The binder covers a patch of strands and neighboring loops where aromatic and aliphatic side chains lie among charged and polar ones. This surface belongs to a Bradyrhizobium protein containing a transcriptional coactivator p15 (PC4) C-terminal domain, and the binder is a nanobody. All structures here are computed, and every statement about binding is a prediction from a modeled interface, not a measurement.

Target, possibly one domain of the protein: MAVTKSNAISNAPLDLLPVEVAKLWKSPRNRKQTIVIAIKHYEGHTFLDCRMFGTNEQGQSVPTQRGVTVGIARLPEFAAGVAKALAKARELGLIAEDAQ

Starting nanobody: QVQLVESGGGLVQAGGSLRLSCAASGFTGGILYAWWYRQAPGKEREWVAAIAGFTGLTWYADSVKGRFTISRDNAKNTVYLQMNSLKPEDTAVYYCNVRVMLSGTRFGDYWGQGTQVTVSA

Backbone model:
């Protein structure tokens, strides 16, 4: 057959990585620093990277040493933990109702 | 246990060059990110350069861009800082900081002990 694209096709999900899934300012008063949430692949492993990026004097968004990484297999547990934190913050009244 | 050893510092005349090394060992994964920082006496520690191990993308502080080059050798788990056209203002203790993949699901952050760079006029 067939000219196979097995190299490209067999790697199709990994070819979509890295994927930035969210970016938010550290705070309204500090828009030079952002929290970047991305799914990445490196050295045969897929993981979530939640990392603070700063802005250098050239205007580039630069990864800082502040952040966490979570192996992809642990991502559902991490997400559930964050969801529980959000629910608790609402229960405690720490989040304004119109910010839901 | 992860070990991170910096080397290559020393005394050099202005205009000279030095190459710093940051060798990481004790894990089977790789270096995800590496940073160089420096701290001169009486000053706050400042960021110098960064590299993403998985892409090879690099970033530099304005004060060193065009003179310094960060690089890595993933096979040796080693990060380098090539410092050219050195100035007395580059005199500082240089620190390597790395984010490493210890295994497929475990990660760690480590700092080197620092290496002195002294640039004489």
């Amino acid at each position: 057959m067939a000219v196979t694209k097995s190299n490209a096709i067999s790697n199709a999900p990994l070819d979509l990585l890295p994927v930035e899934v969210a970016k938010l300012w550290k705070s309204p008063r500090n828009r030079k620093q952002t929290i970047v949430i991305a799914i990445k692949h490196y050295e045969g492993h897929t993981f979530l990277d939640c990392r603070m990026f700063g802005t250098n004097e050239q205007g580039q968004s630069v990864p800082t040493q502040r952040g966490v990484t979570v192996g992809i297999a642990r991502l559902p547990e991490f997400a559930a933990g964050v969801a529980k934190a959000l629910a608790k913050a609402r229960e405690l009244g720490l989040i304004a109702e119109d910010a839901q | 246990q992860v070990q991170l050893v910096e080397s290559g510092g020393g005394l050099v005349q202005a205009g000279g060059s030095l190459r710093l090394s940051c060798a990481a060992s004790g894990f089977t994964g790789g270096i995800l990110y590496a940073w160089w920082y420096r701290q001169a006496p009486g000053k706050e520690r400042e960021w110098v350069a960064a590299i993403a191990g998985f892409t090879g993308l690099t970033w530099y502080a304005d004060s060193v861009k065009g003179r310094f080059t960060i690089s890595r050798d993933n096979a040796k788990n080693t990060v380098y800082l090539q410092m050219n056209s050195l100035k007395p203002e580059d005199t500082a203790v240089y620190y390597c900081n790395v984010r490493v993949m210890l295994s497929g699901t475990r990660f760690g952050d480590y700092w080197g002990q620092g290496t002195q760079v002294t640039v004489s006029a």

Numbering runs sequentially along each chain, not by an antibody scheme. Each step mutates the incumbent, the best nanobody so far, and is compared with it.

## Step 1: F107L

F107, in CDR3, rests against target F47, T69 and V70. With leucine there, predicted binding is reduced, and the model cannot place the nanobody reliably. The smaller side chain probably covers this patch less well than a flat ring.

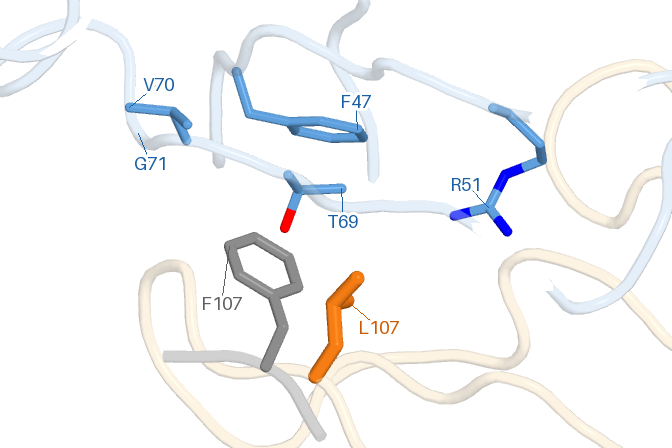
F107L near target F47, T69 and V70, with the old side chain gray, the new one orange and target residues blue. Dashes in these pictures mark polar contacts in a single prediction; some don't hold up in repeat predictions, and the text doesn't count them.

## Step 2: L32Q and G104P

L32, in CDR1, lies against target Y42 and F47, while G104, in CDR3, grazes target H45 and G71. The pair underperforms in silico and yields no dependable pose. A polar amide may suit the aromatic rings poorly, or proline may constrain the loop.

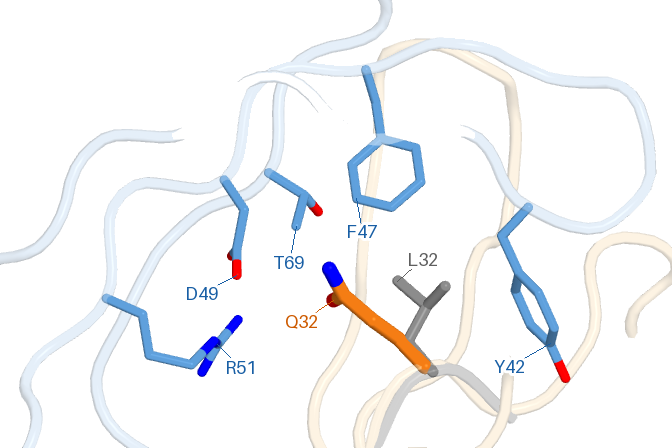
L32Q, overlaid on the earlier pose, near target Y42 and F47.

## Step 3: L57E

L57, in CDR2, has no persistent contact with the target. The glutamate variant is superior by the score and becomes the incumbent. The new residue makes no lasting contact either, and binder Y60 loses its backbone hydrogen bond to target Q58, so the contacts leave the gain unexplained.

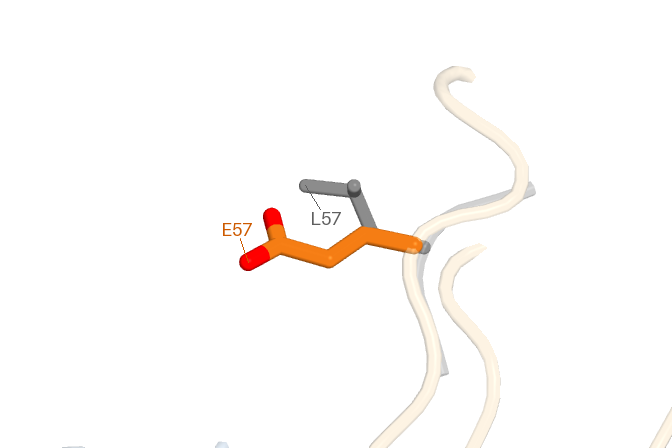
L57E, with no target residue near enough to draw.

## Step 4: W59Y and G104S

W59, in CDR2, spans target Q60, V62 and P63 and hydrogen-bonds to the backbone of S61. G104 brushes target H45. Predicted binding is sharply reduced, with no trustworthy pose. Tyrosine may fail to reproduce the indole's breadth and bonding geometry, though the serine could also contribute.

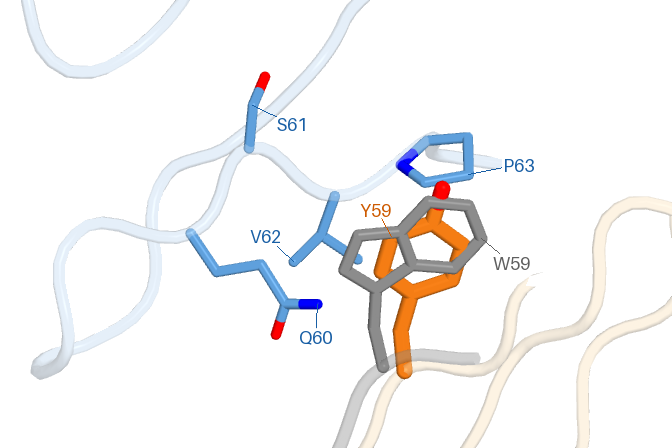
W59Y beside target Q60, S61, V62 and P63.

## Step 5: M101S and F107Y

In CDR3, M101 contacts target Y42, E43 and H45, and F107 contacts target F47 and T69. This variant is far inferior by the score, and its placement is uncertain. Serine gives up nonpolar reach and tyrosine adds a hydroxyl to a packing site, either of which could be costly.

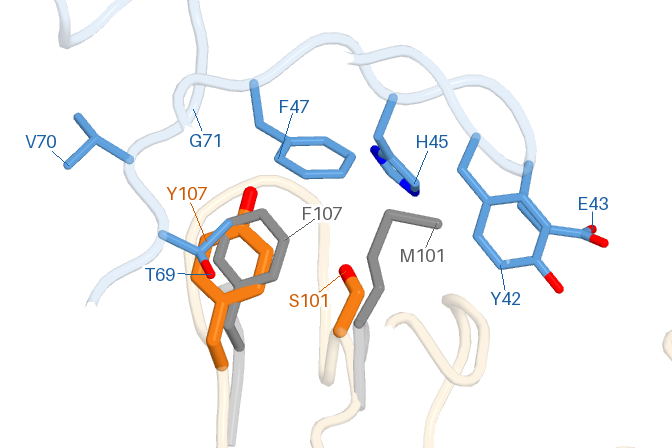
M101S and F107Y near target Y42, H45, F47 and T69.

## Step 6: W35T and R99Y

W35, in CDR1, hydrogen-bonds to the backbone of target P63 and leans on T64 and Q65. R99, in CDR3, packs against and hydrogen-bonds to target T69, close to the like charge of target R51. The pair underperforms heavily in silico, and no convincing complex emerges. Threonine likely cannot fill the tryptophan's space, but this step cannot separate the mutations.

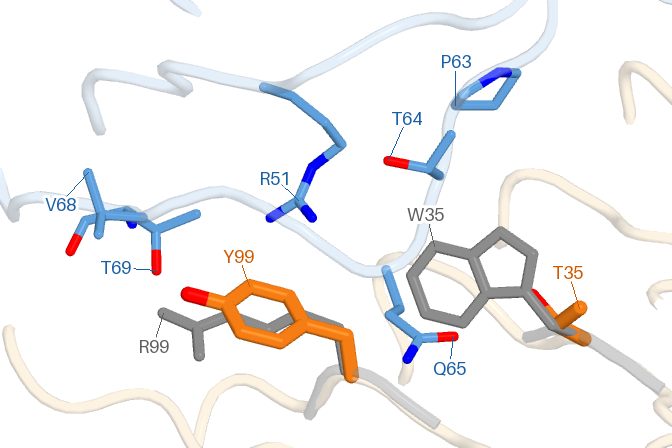
W35T and R99Y, overlaid on the earlier pose, near target R51, P63, Q65 and T69.

## Step 7: G104D and F107S

G104 skims target H45, and F107 sits on target F47 and T69. Predicted binding is greatly reduced, and the model settles on no clear arrangement. Losing the ring is a plausible cause, given step 1, although the aspartate's share is unknown.

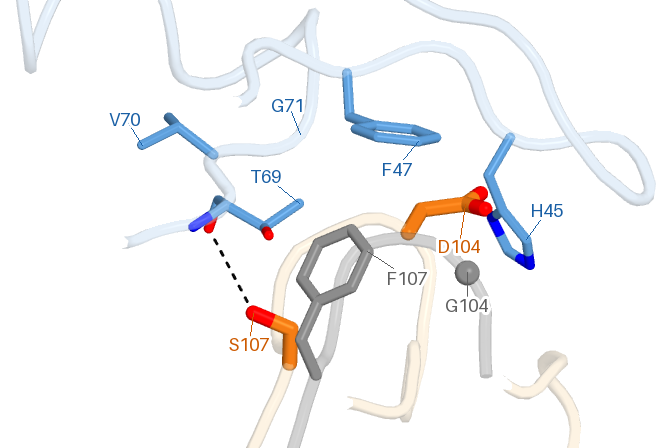
G104D and F107S near target H45, F47 and T69.

## Step 8: G29L and F54Y

G29, in CDR1, makes no consistent contact, and F54, in CDR2, rests on target Y42. Together the mutations outperform the incumbent in silico, and both carry forward. Y54 keeps that contact while packing against and hydrogen-bonding to target K40. L29 lightly touches target E43 and H45, and binder Y60 regains its bond to Q58. The added hydroxyl offers a likely explanation, but neither mutation is tested alone.

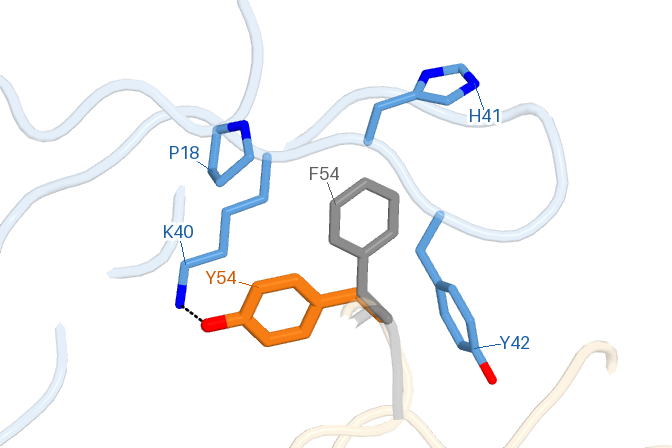
F54Y near target P18, K40 and Y42.

## Step 9: Y33T and W35Y

Y33, in CDR1, hydrogen-bonds to target K40 and D49 and lies against R51 and P63. W35 engages the target's P63 to Q65 stretch. By the score the result is much inferior, and it lacks a reliable pose. Threonine is probably too short for tyrosine's partners, and Y35 may miss the indole's backbone bond.

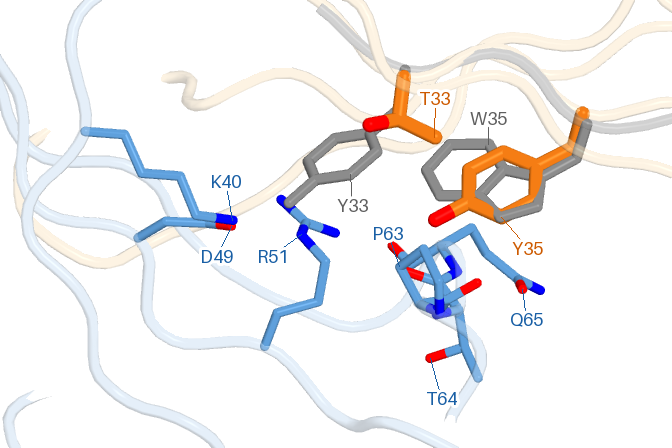
Y33T and W35Y, overlaid on the earlier pose, near target K40, D49, P63 and Q65.

## Step 10: W35E and Y54F

W35 contacts target P63, T64 and Q65, while Y54 bonds to target K40 and rests on K40 and Y42. Predicted binding is steeply reduced, leaving the pose unresolved. Earlier incumbents docked with F54, so replacing the broad indole with a charged glutamate is the likelier cause.

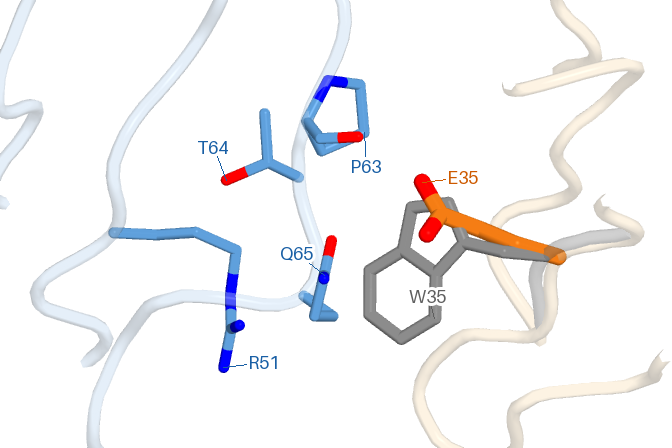
W35E, overlaid on the earlier pose, near target P63, T64 and Q65.

## Step 11: M101L

M101 lies across target Y42, H45 and F47. Predicted binding is essentially unchanged, and the incumbent stays. L101 retains only the H45 contact, suggesting that this position has some latitude among nonpolar side chains.

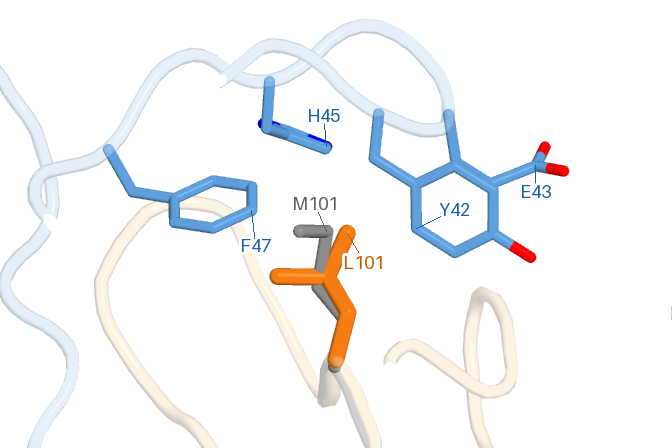
M101L near target Y42, H45 and F47.

## Step 12: L29G and R99L

L29 grazes target E43 and H45, and R99 bonds to target T69 near R51. The variant underperforms in silico. G29 just reaches E43, and L99 brushes R51 but leaves T69. Binder Y33 loses its bond to target D49, although binder Y54, M101 and T105 gain packing. The lost hydrogen bonds may outweigh any relief of charge repulsion, with the reversion at 29 also a possible factor.

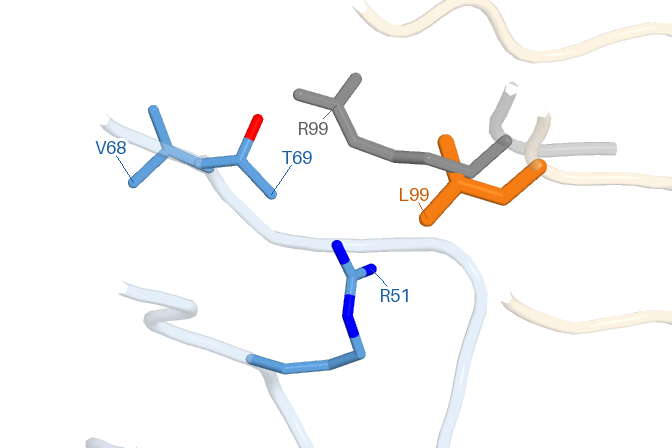
R99L near target R51, V68 and T69.

## Step 13: D109A

D109, in CDR3, has no stable target contact. The alanine variant is level by the score and is not kept. A109 also stays clear of the target. Binder Y60 loses its backbone bond to target N56 and R99 its packing on T69, apparently at little cost.

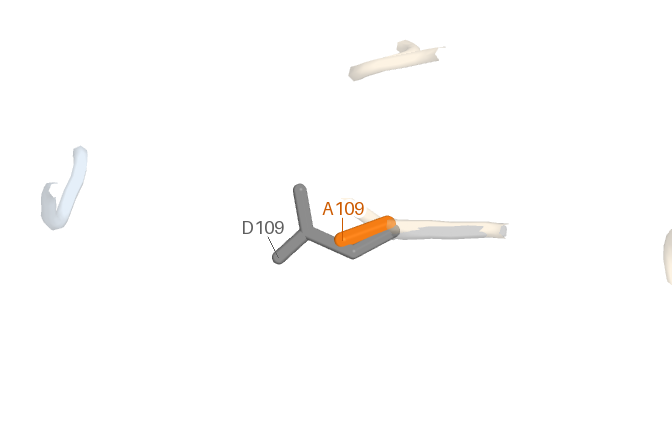
D109A, with no target residue in drawing range.

## Step 14: L102I

L102, also in CDR3, does not regularly touch the target. Isoleucine performs about equally in silico, so leucine remains. I102 makes no steady contact either, as might be expected of a conservative swap off the interface.

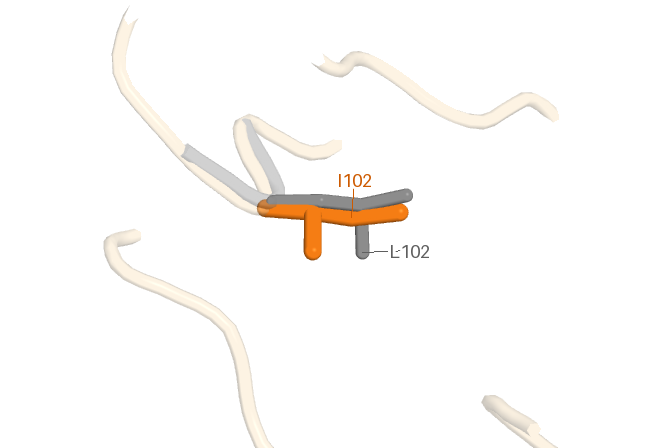
L102I, with no target residue close enough to show.

## Step 15: I31V and R99Y

I31, in CDR1, hydrogen-bonds through its backbone to target Y42. R99 holds target T69 while sitting near the positive R51. Predicted binding is improved, making this the incumbent. V31 preserves the backbone bond, and Y99 both packs against and bonds to T69. Binder Y54 gains target P18 and binder W111 gains Q65, while Y60 loses its bond to N56.

Tyrosine plausibly removes the repulsion while keeping the bond that leucine could not, though valine may contribute. Its presence here also points to W35T as the problem in step 6.

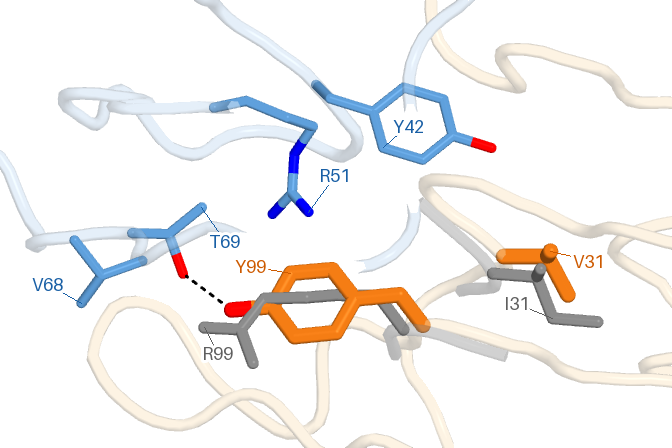
I31V and R99Y near target Y42, R51 and T69.

## Step 16: Y54W and G104D

Y54 packs against target P18, K40 and Y42 and hydrogen-bonds to K40. G104 lightly touches target H45 and G71. The pair is inferior by the score. W54 keeps the packing without the bond, and D104 meets H45. Binder L29 gains H45, M101 trades F47 for E43, and W111 loses Q65. The missing hydroxyl may matter, but so may the aspartate.

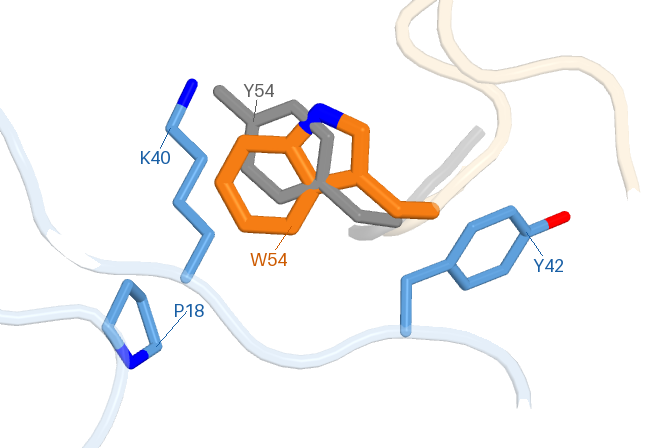
Y54W near target P18, K40 and Y42.

## The resulting design

The best design comes from step 15 and carries G29L, I31V, F54Y, L57E and R99Y. It far outperforms the starting nanobody in silico, with moderate confidence in its modeled interface.

Final nanobody: QVQLVESGGGLVQAGGSLRLSCAASGFTLGVLYAWWYRQAPGKEREWVAAIAGYTGETWYADSVKGRFTISRDNAKNTVYLQMNSLKPEDTAVYYCNVYVMLSGTRFGDYWGQGTQVTVSA

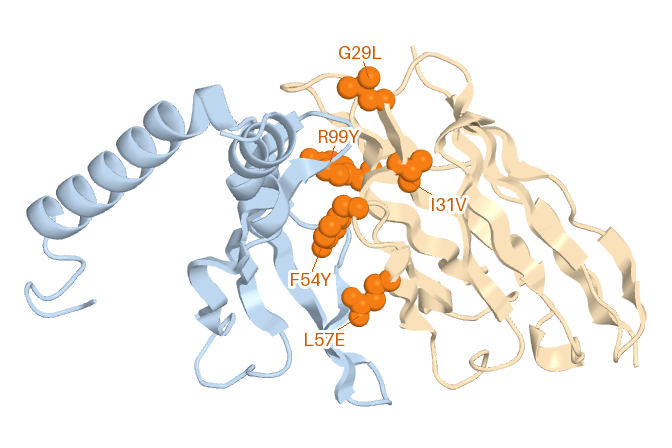
The final complex, with the target pale blue, the binder pale orange and side chains that differ from the start as orange spheres.

## What the target wants

The predictions favor aromatic side chains that combine packing with hydrogen bonding. Binder W35 and W59 cover the target's Q60 to Q65 stretch and bond to its backbone. Tyrosines suit the polar sites: binder Y33 at target K40 and D49, Y54 at K40, and Y99 at T69. Around target Y42, H45 and F47, the models prefer nonpolar residues, with leucine at binder 32, methionine or leucine at 101 and phenylalanine at 107.

The predictions disfavor shrinking the rings at binder 33, 35, 59 and 107, and removing the positive charge near target R51 at the expense of the T69 bond. Glycine is the cautious choice at binder 104, where every replacement comes in an underperforming pair. Of these preferences, only F107 over leucine and the tolerance at 101 rest on single mutations; the others are inferred from pairs and contacts.